The target is the ethyl tert-butyl ether degradation protein EthD of Hydrocarboniphaga effusa. Its site combines strands rich in nonpolar side chains with helices and loops bearing many acidic ones.

Target sequence: MTQASQFEIHMFMAVARVARGGRFPVGEHHPMLVLLRQHAGSDHDFDAAEIAVLRGGWTEIDFTKAGTLPPEAAEQTDEPFASCYAEALRDGSSLMVYDTIVEPKPAEKKAQSPEHPH

Starting minibinder, 69 residues: QPVSYAYVNGRVIEGESGGRSAMLIVLEAAIEKARRRIAEDPDNEAARRLLSIFLEFYDEARRVLRRRR

Predicted starting complex, target first:
């Protein structure tokens, strides 16, 4: 008999900009892995992942990949994945931020200097 | 040698491998462990799924890191 977990962990790769200063200067862009607790079998929820990253003090979030981790991931990987997986299951999310500074993707949004309000 | 870092929920995890990104080091270690588990038990479906996922994330990490400042 196979017991299905109610939850599983989805992993996202993103690059985001520091919005709340602290360990990193505001404005730097850093790559990260985002682990998110979701109902088993659900689609990857980029909006929920974005909320988790925003809560961590990041903005301008560019997600580049998503995947579903099997339930054995914590036991079949080393640190830091094992701890991040456990934290995501316990707390709902976990961010694994790397100190590498990367350039953001070229801005696709137009710079907006409104000269004609409404 | 420069020390590369990972930051997990308010903790800095220092890398000791000189010059390489901690992101790649972490993913490489995860890939190697999955490969070992498959070698030990070829029917370990969880390890096969983990390997596939980590390989995809490794390829993406390499692309992202080409943007390194």

All structures and outcomes here are computed, with a predicted interface's score standing in for experiment. Each variant mutates the parent, the best binder so far.

The first variant, A47→L/A61→F, enlarges two alanines in the binder's second helix. A47 grazes target Q76, and A61 rests on target M13. Computed binding goes down. L47 now packs against Q76, and F61 also reaches target P31. These added contacts do not explain the loss, though the ring may crowd its surroundings.

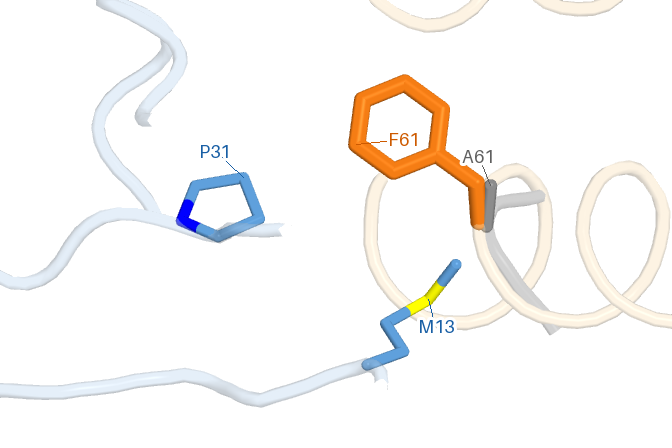
A61→F beside target M13 and P31, with the old side chain gray, the new one orange and target residues blue. Throughout, dashed lines are the polar contacts of just the one model drawn; the text goes by what most predictions agree on, which may be fewer bonds.

E60→Q/R69→E alters a second-helix glutamate hydrogen-bonded to target T64 and the terminal arginine, whose backbone pairs with target I101. The score is essentially unchanged. Both bonds disappear while Q60 keeps its packing, suggesting that neither is critical.

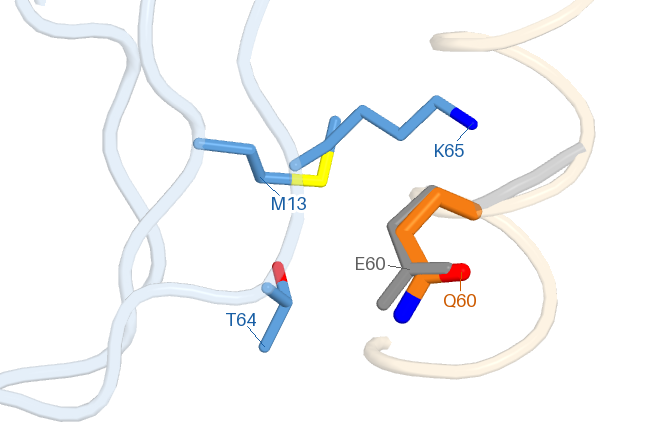
E60→Q with target M13, T64 and K65.

S4→Y/E60→N replaces the same glutamate and a first-strand serine that brushes target D99. Predicted affinity holds level. N60 bonds to both backbone and side chain of target T64, while Y4 only skims target Y98. Position 60 apparently needs no charge.

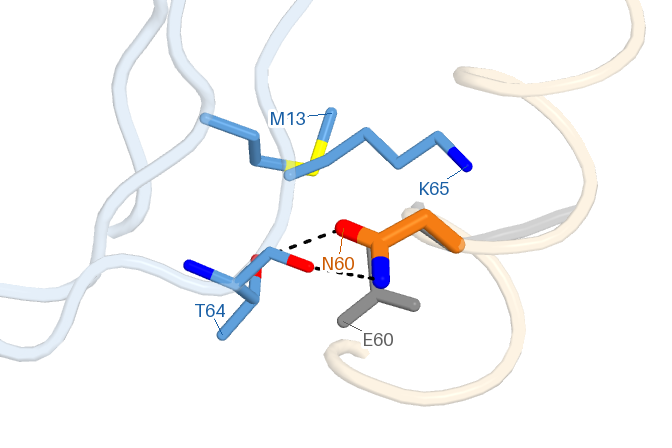
E60→N with target M13, T64 and K65.

In I13→L/R37→Q, the original second-strand isoleucine lies on target P80, and the first-helix arginine bonds to the backbone of target E75. Computed binding stays about the same. Both contacts go, so they seem dispensable, although Q37 still touches target Q76.

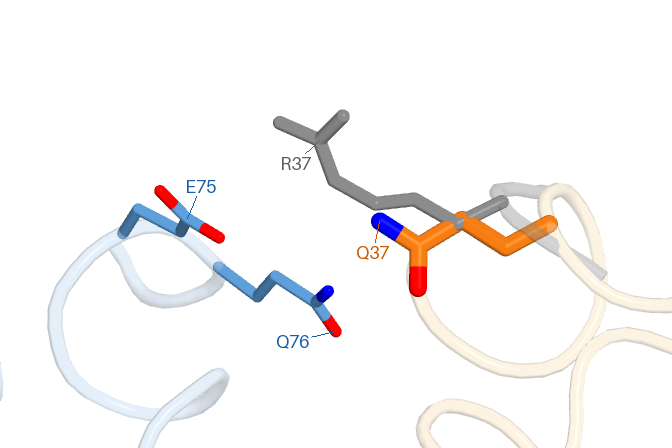
R37→Q near target E75 and Q76.

L65→A/R67→P changes the end of the second helix. L65 contacts target T100, while R67 forms a salt bridge with target D62 and backbone hydrogen bonds with target E103. The variant is inferior by the score. These interactions vanish, as do the binder tail's contacts with target T100 and I101. Proline, lacking an amide hydrogen, may disrupt backbone pairing, but the lost leucine could also matter.

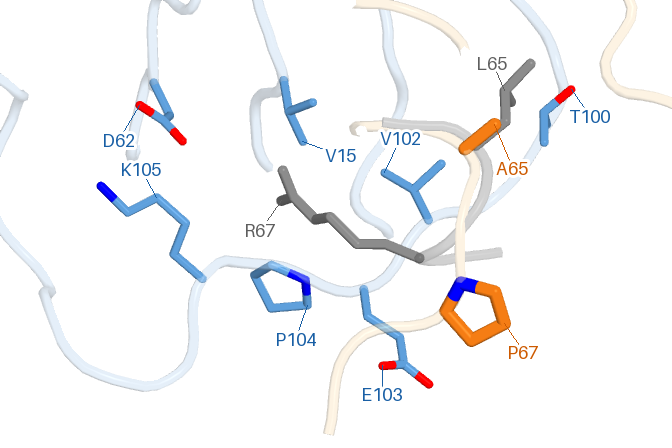
L65→A/R67→P with target D62, T100, E103 and K105.

E56→A/F57→S shrinks two residues midway along that helix. E56 leans on target K65, and F57 nestles among target M11, F12, M13, L33 and K65 through G67. Predicted affinity falls. Both replacements scarcely reach the target, and the binder shifts, gaining backbone bonds to target L95 and V97. These probably cannot repay the loss of a buried ring.

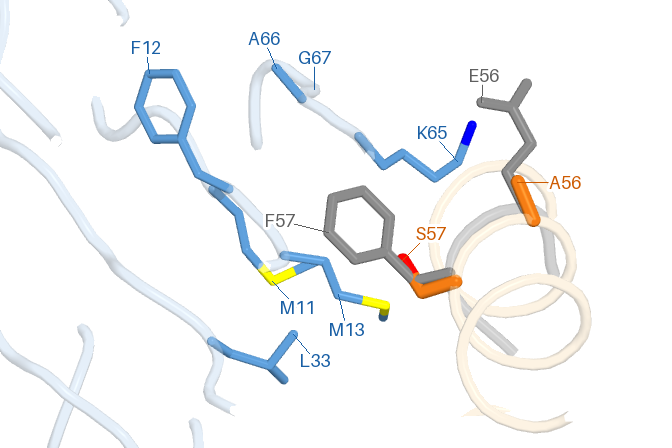
E56→A/F57→S with target M11, M13, L33 and K65.

A46→V/F57→L puts leucine in that pocket and replaces a second-helix alanine touching target E72. Computed binding drops sharply. V46 adds target P70 and Q76, but L57 retains only target M11, M13 and K65. Leucine likely underfills the pocket. Since the serine variant suffers less, valine, a poor helix former, may share the blame.

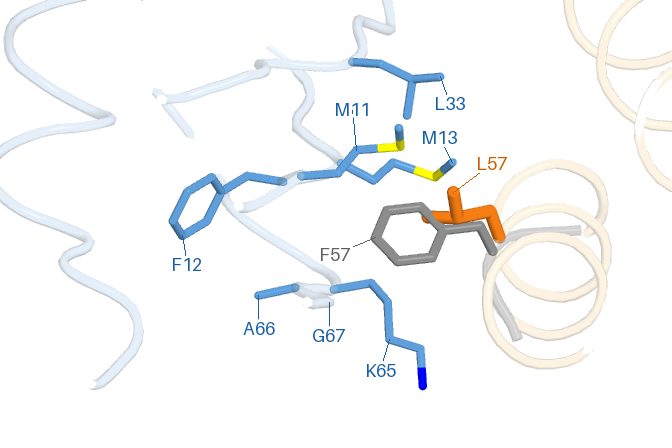
F57→L amid target M11, F12, M13, L33 and K65.

I13→Q/M23→L exchanges the isoleucine on target P80 and a first-helix methionine lying against target M13, P31, L33 and Y98. Predicted affinity rises, and this variant becomes the parent. Q13 has no stable partner, and L23 keeps all but M13. The contacts offer no clear explanation; perhaps the less flexible leucine is cheaper to immobilize, but neither mutation is tested alone.

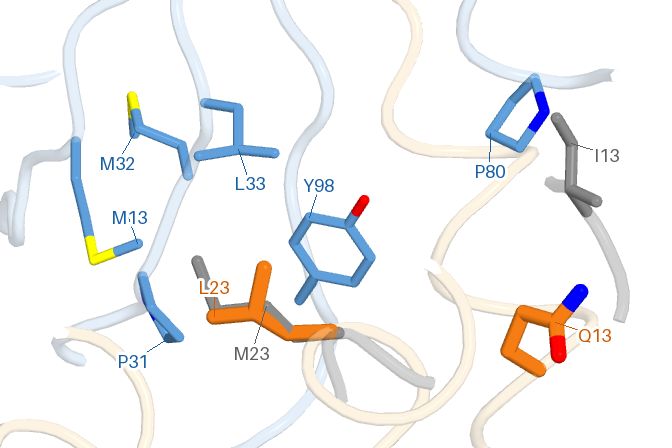
I13→Q/M23→L with target M13, P31, L33, P80 and Y98.

R49→Q/V64→I acts on the second helix, where R49 touches target P70 and pairs with the charge of target E72, and V64 meets target V15. The score hardly moves. Q49 loses the salt bridge, while I64 adds target M13 and V102. The effects may cancel, or both may be small.

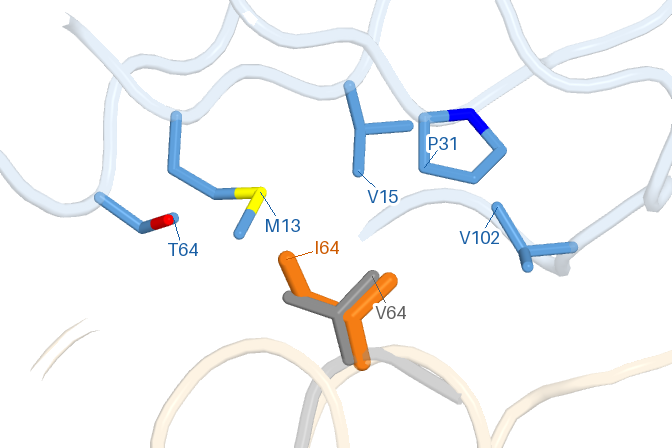
V64→I with target M13, V15 and V102.

G10→I/E14→G replaces a loop glycine grazing target V97 through D99 and a second-strand glutamate that bonds to target T100 near the like-charged D99. Computed binding is comparable to the parent's. The binder repositions, with I10 on target L95 and G14 barely engaged. Relief of repulsion may offset the lost bond.

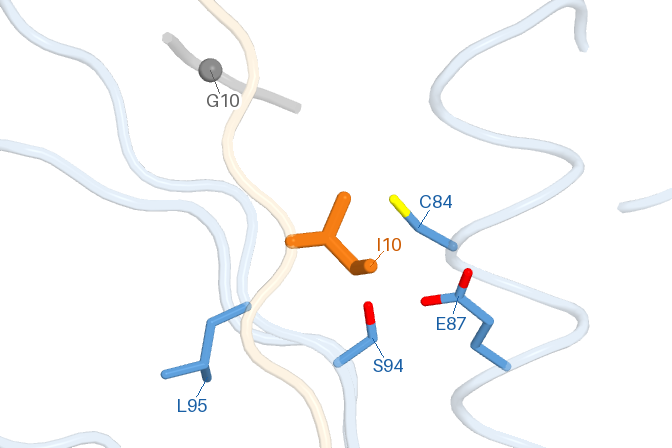
G10→I near target S94 and L95, with the old binder overlaid on the new pose.

A47→L/V64→Q revisits the alanine near target Q76 and the valine on target V15. Predicted affinity is steady. L47 meets target E72, while Q64 packs against target M13 and V15 and bonds to target T64. Position 64 seems permissive, and the tolerance of L47 here points toward F61 as the first variant's liability.

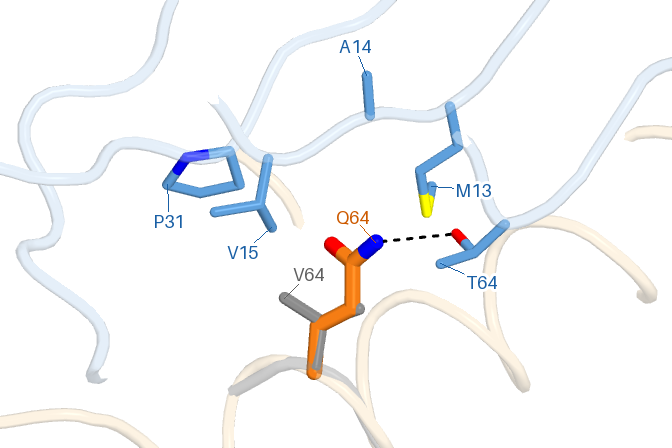
V64→Q with target M13, V15 and T64.

G10→A/F57→L changes the lightly engaged loop glycine and the pocket phenylalanine. The pair is predicted to diminish binding. A10 only brushes target L95, and L57 again loses target F12, L33 and A66, reinforcing the inference that the pocket needs a broad ring.

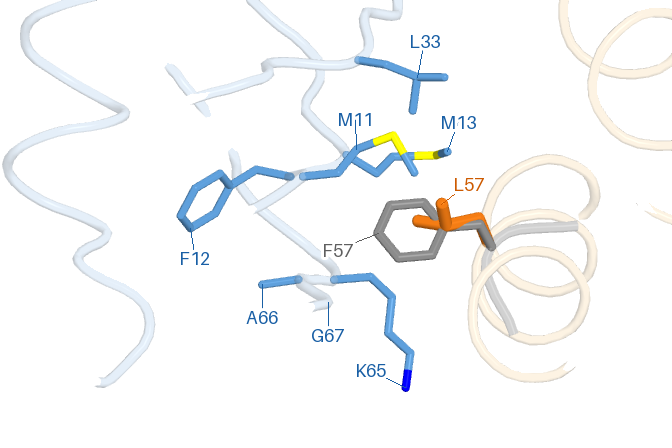
F57→L with target M11, F12, M13, L33, K65 and A66.

Q13→Y/G15→Y places tyrosines at two second-strand positions that lack stable target contacts. Computed binding goes up, and both mutations pass into the parent. Y13 lies against target E79 and P80 and hydrogen-bonds to E79 and target S83, while Y15 merely skims that patch. Binder S4 and Y5 also gain bonds to target D99. Tyrosine's ring and hydroxyl plausibly suit a proline with polar neighbors, though the credit cannot be divided.

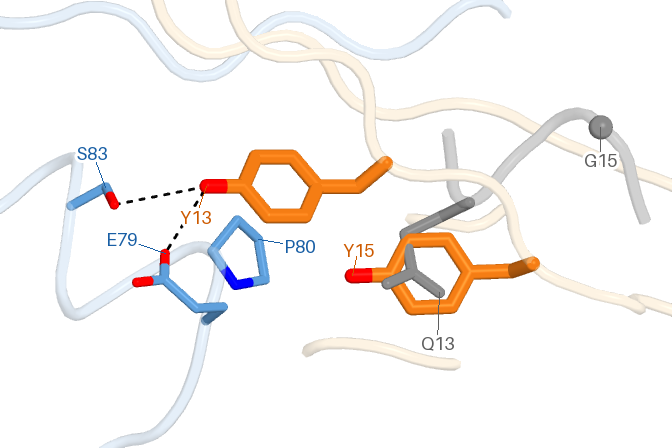
Q13→Y/G15→Y by target E79, P80 and S83, with the old binder overlaid on the new pose.

S4→V/Y5→F removes the hydroxyls from two first-strand residues bonded to target D99, Y5 through its backbone. By the score, the result is inferior. F5 preserves the backbone bonds, but V4 loses its bond, and binder S21 loses one to target T100. A weakened polar network is the likely cause.

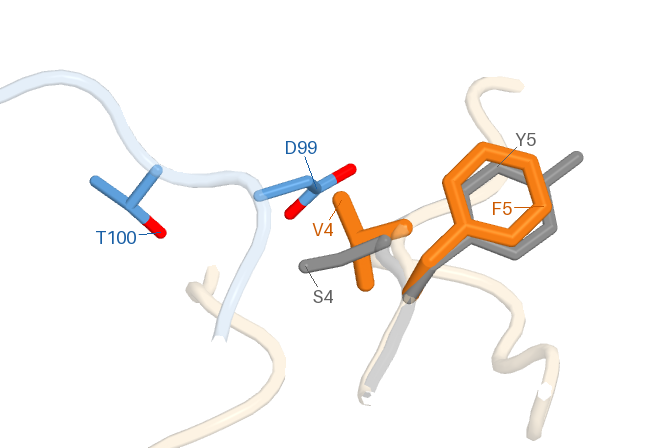
S4→V/Y5→F beside target D99 and T100.

V26→Q/R69→M replaces a first-helix valine on target P80 and F81, and the terminal arginine on target I101 and E103. Predicted affinity is little changed. Both retain those contacts, Q26 adding a bond to target Y98 and M69 reaching target V102. Bonds lost elsewhere, to target E79 and E87, may balance the gains.

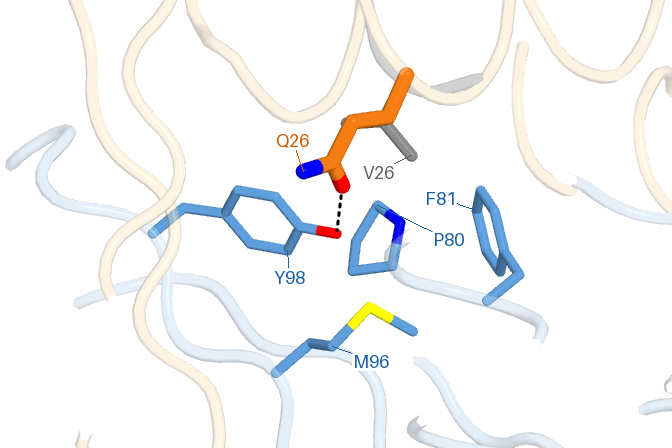
V26→Q with target P80, F81 and Y98.

Y13→N/F57→Y alters the tyrosine bonded to target E79 and S83, along with the pocket phenylalanine. Computed binding declines. N13 barely reaches target P80. Y57 bonds to the backbone of target M11 and G67 but loses target F12 and A66. Burying a hydroxyl may be costly, though losing Y13 could equally account for the result.

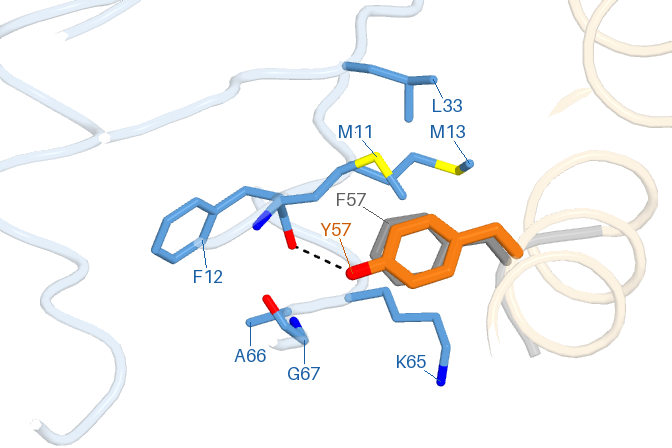
F57→Y with target M11, F12, A66 and G67.

The best design is therefore the Q13→Y/G15→Y variant. Relative to the start it carries I13→Y/G15→Y/M23→L, and it is far superior by the score, with a confidently predicted interface.

Final sequence: QPVSYAYVNGRVYEYESGGRSALLIVLEAAIEKARRRIAEDPDNEAARRLLSIFLEFYDEARRVLRRRR

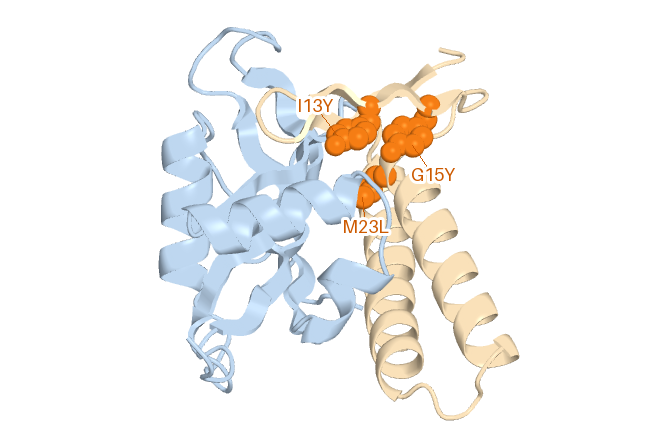
The final complex, with the target pale blue, the binder pale orange and side chains that differ from the start as orange spheres.

The predictions favor a binder whose first strand pairs with target V97 and D99 while its helices cover the nonpolar surface. They prefer phenylalanine at 57, in the pocket around target M11 and M13, with leucine at 23 and a small residue at 61. At the rim they favor the tyrosine pair at 13 and 15, with Y13 on target E79, P80 and S83, and in that setting a serine at 4 bonded to target D99. Binder positions 26, 37, 49, 60, 64 and 69 accept the substitutions tried without predicted gain. The changes to avoid, each seen only alongside another mutation, are replacing F57, putting a bulky ring at 61, stripping the hydroxyls from 4 and 5, and combining alanine at 65 with proline at 67.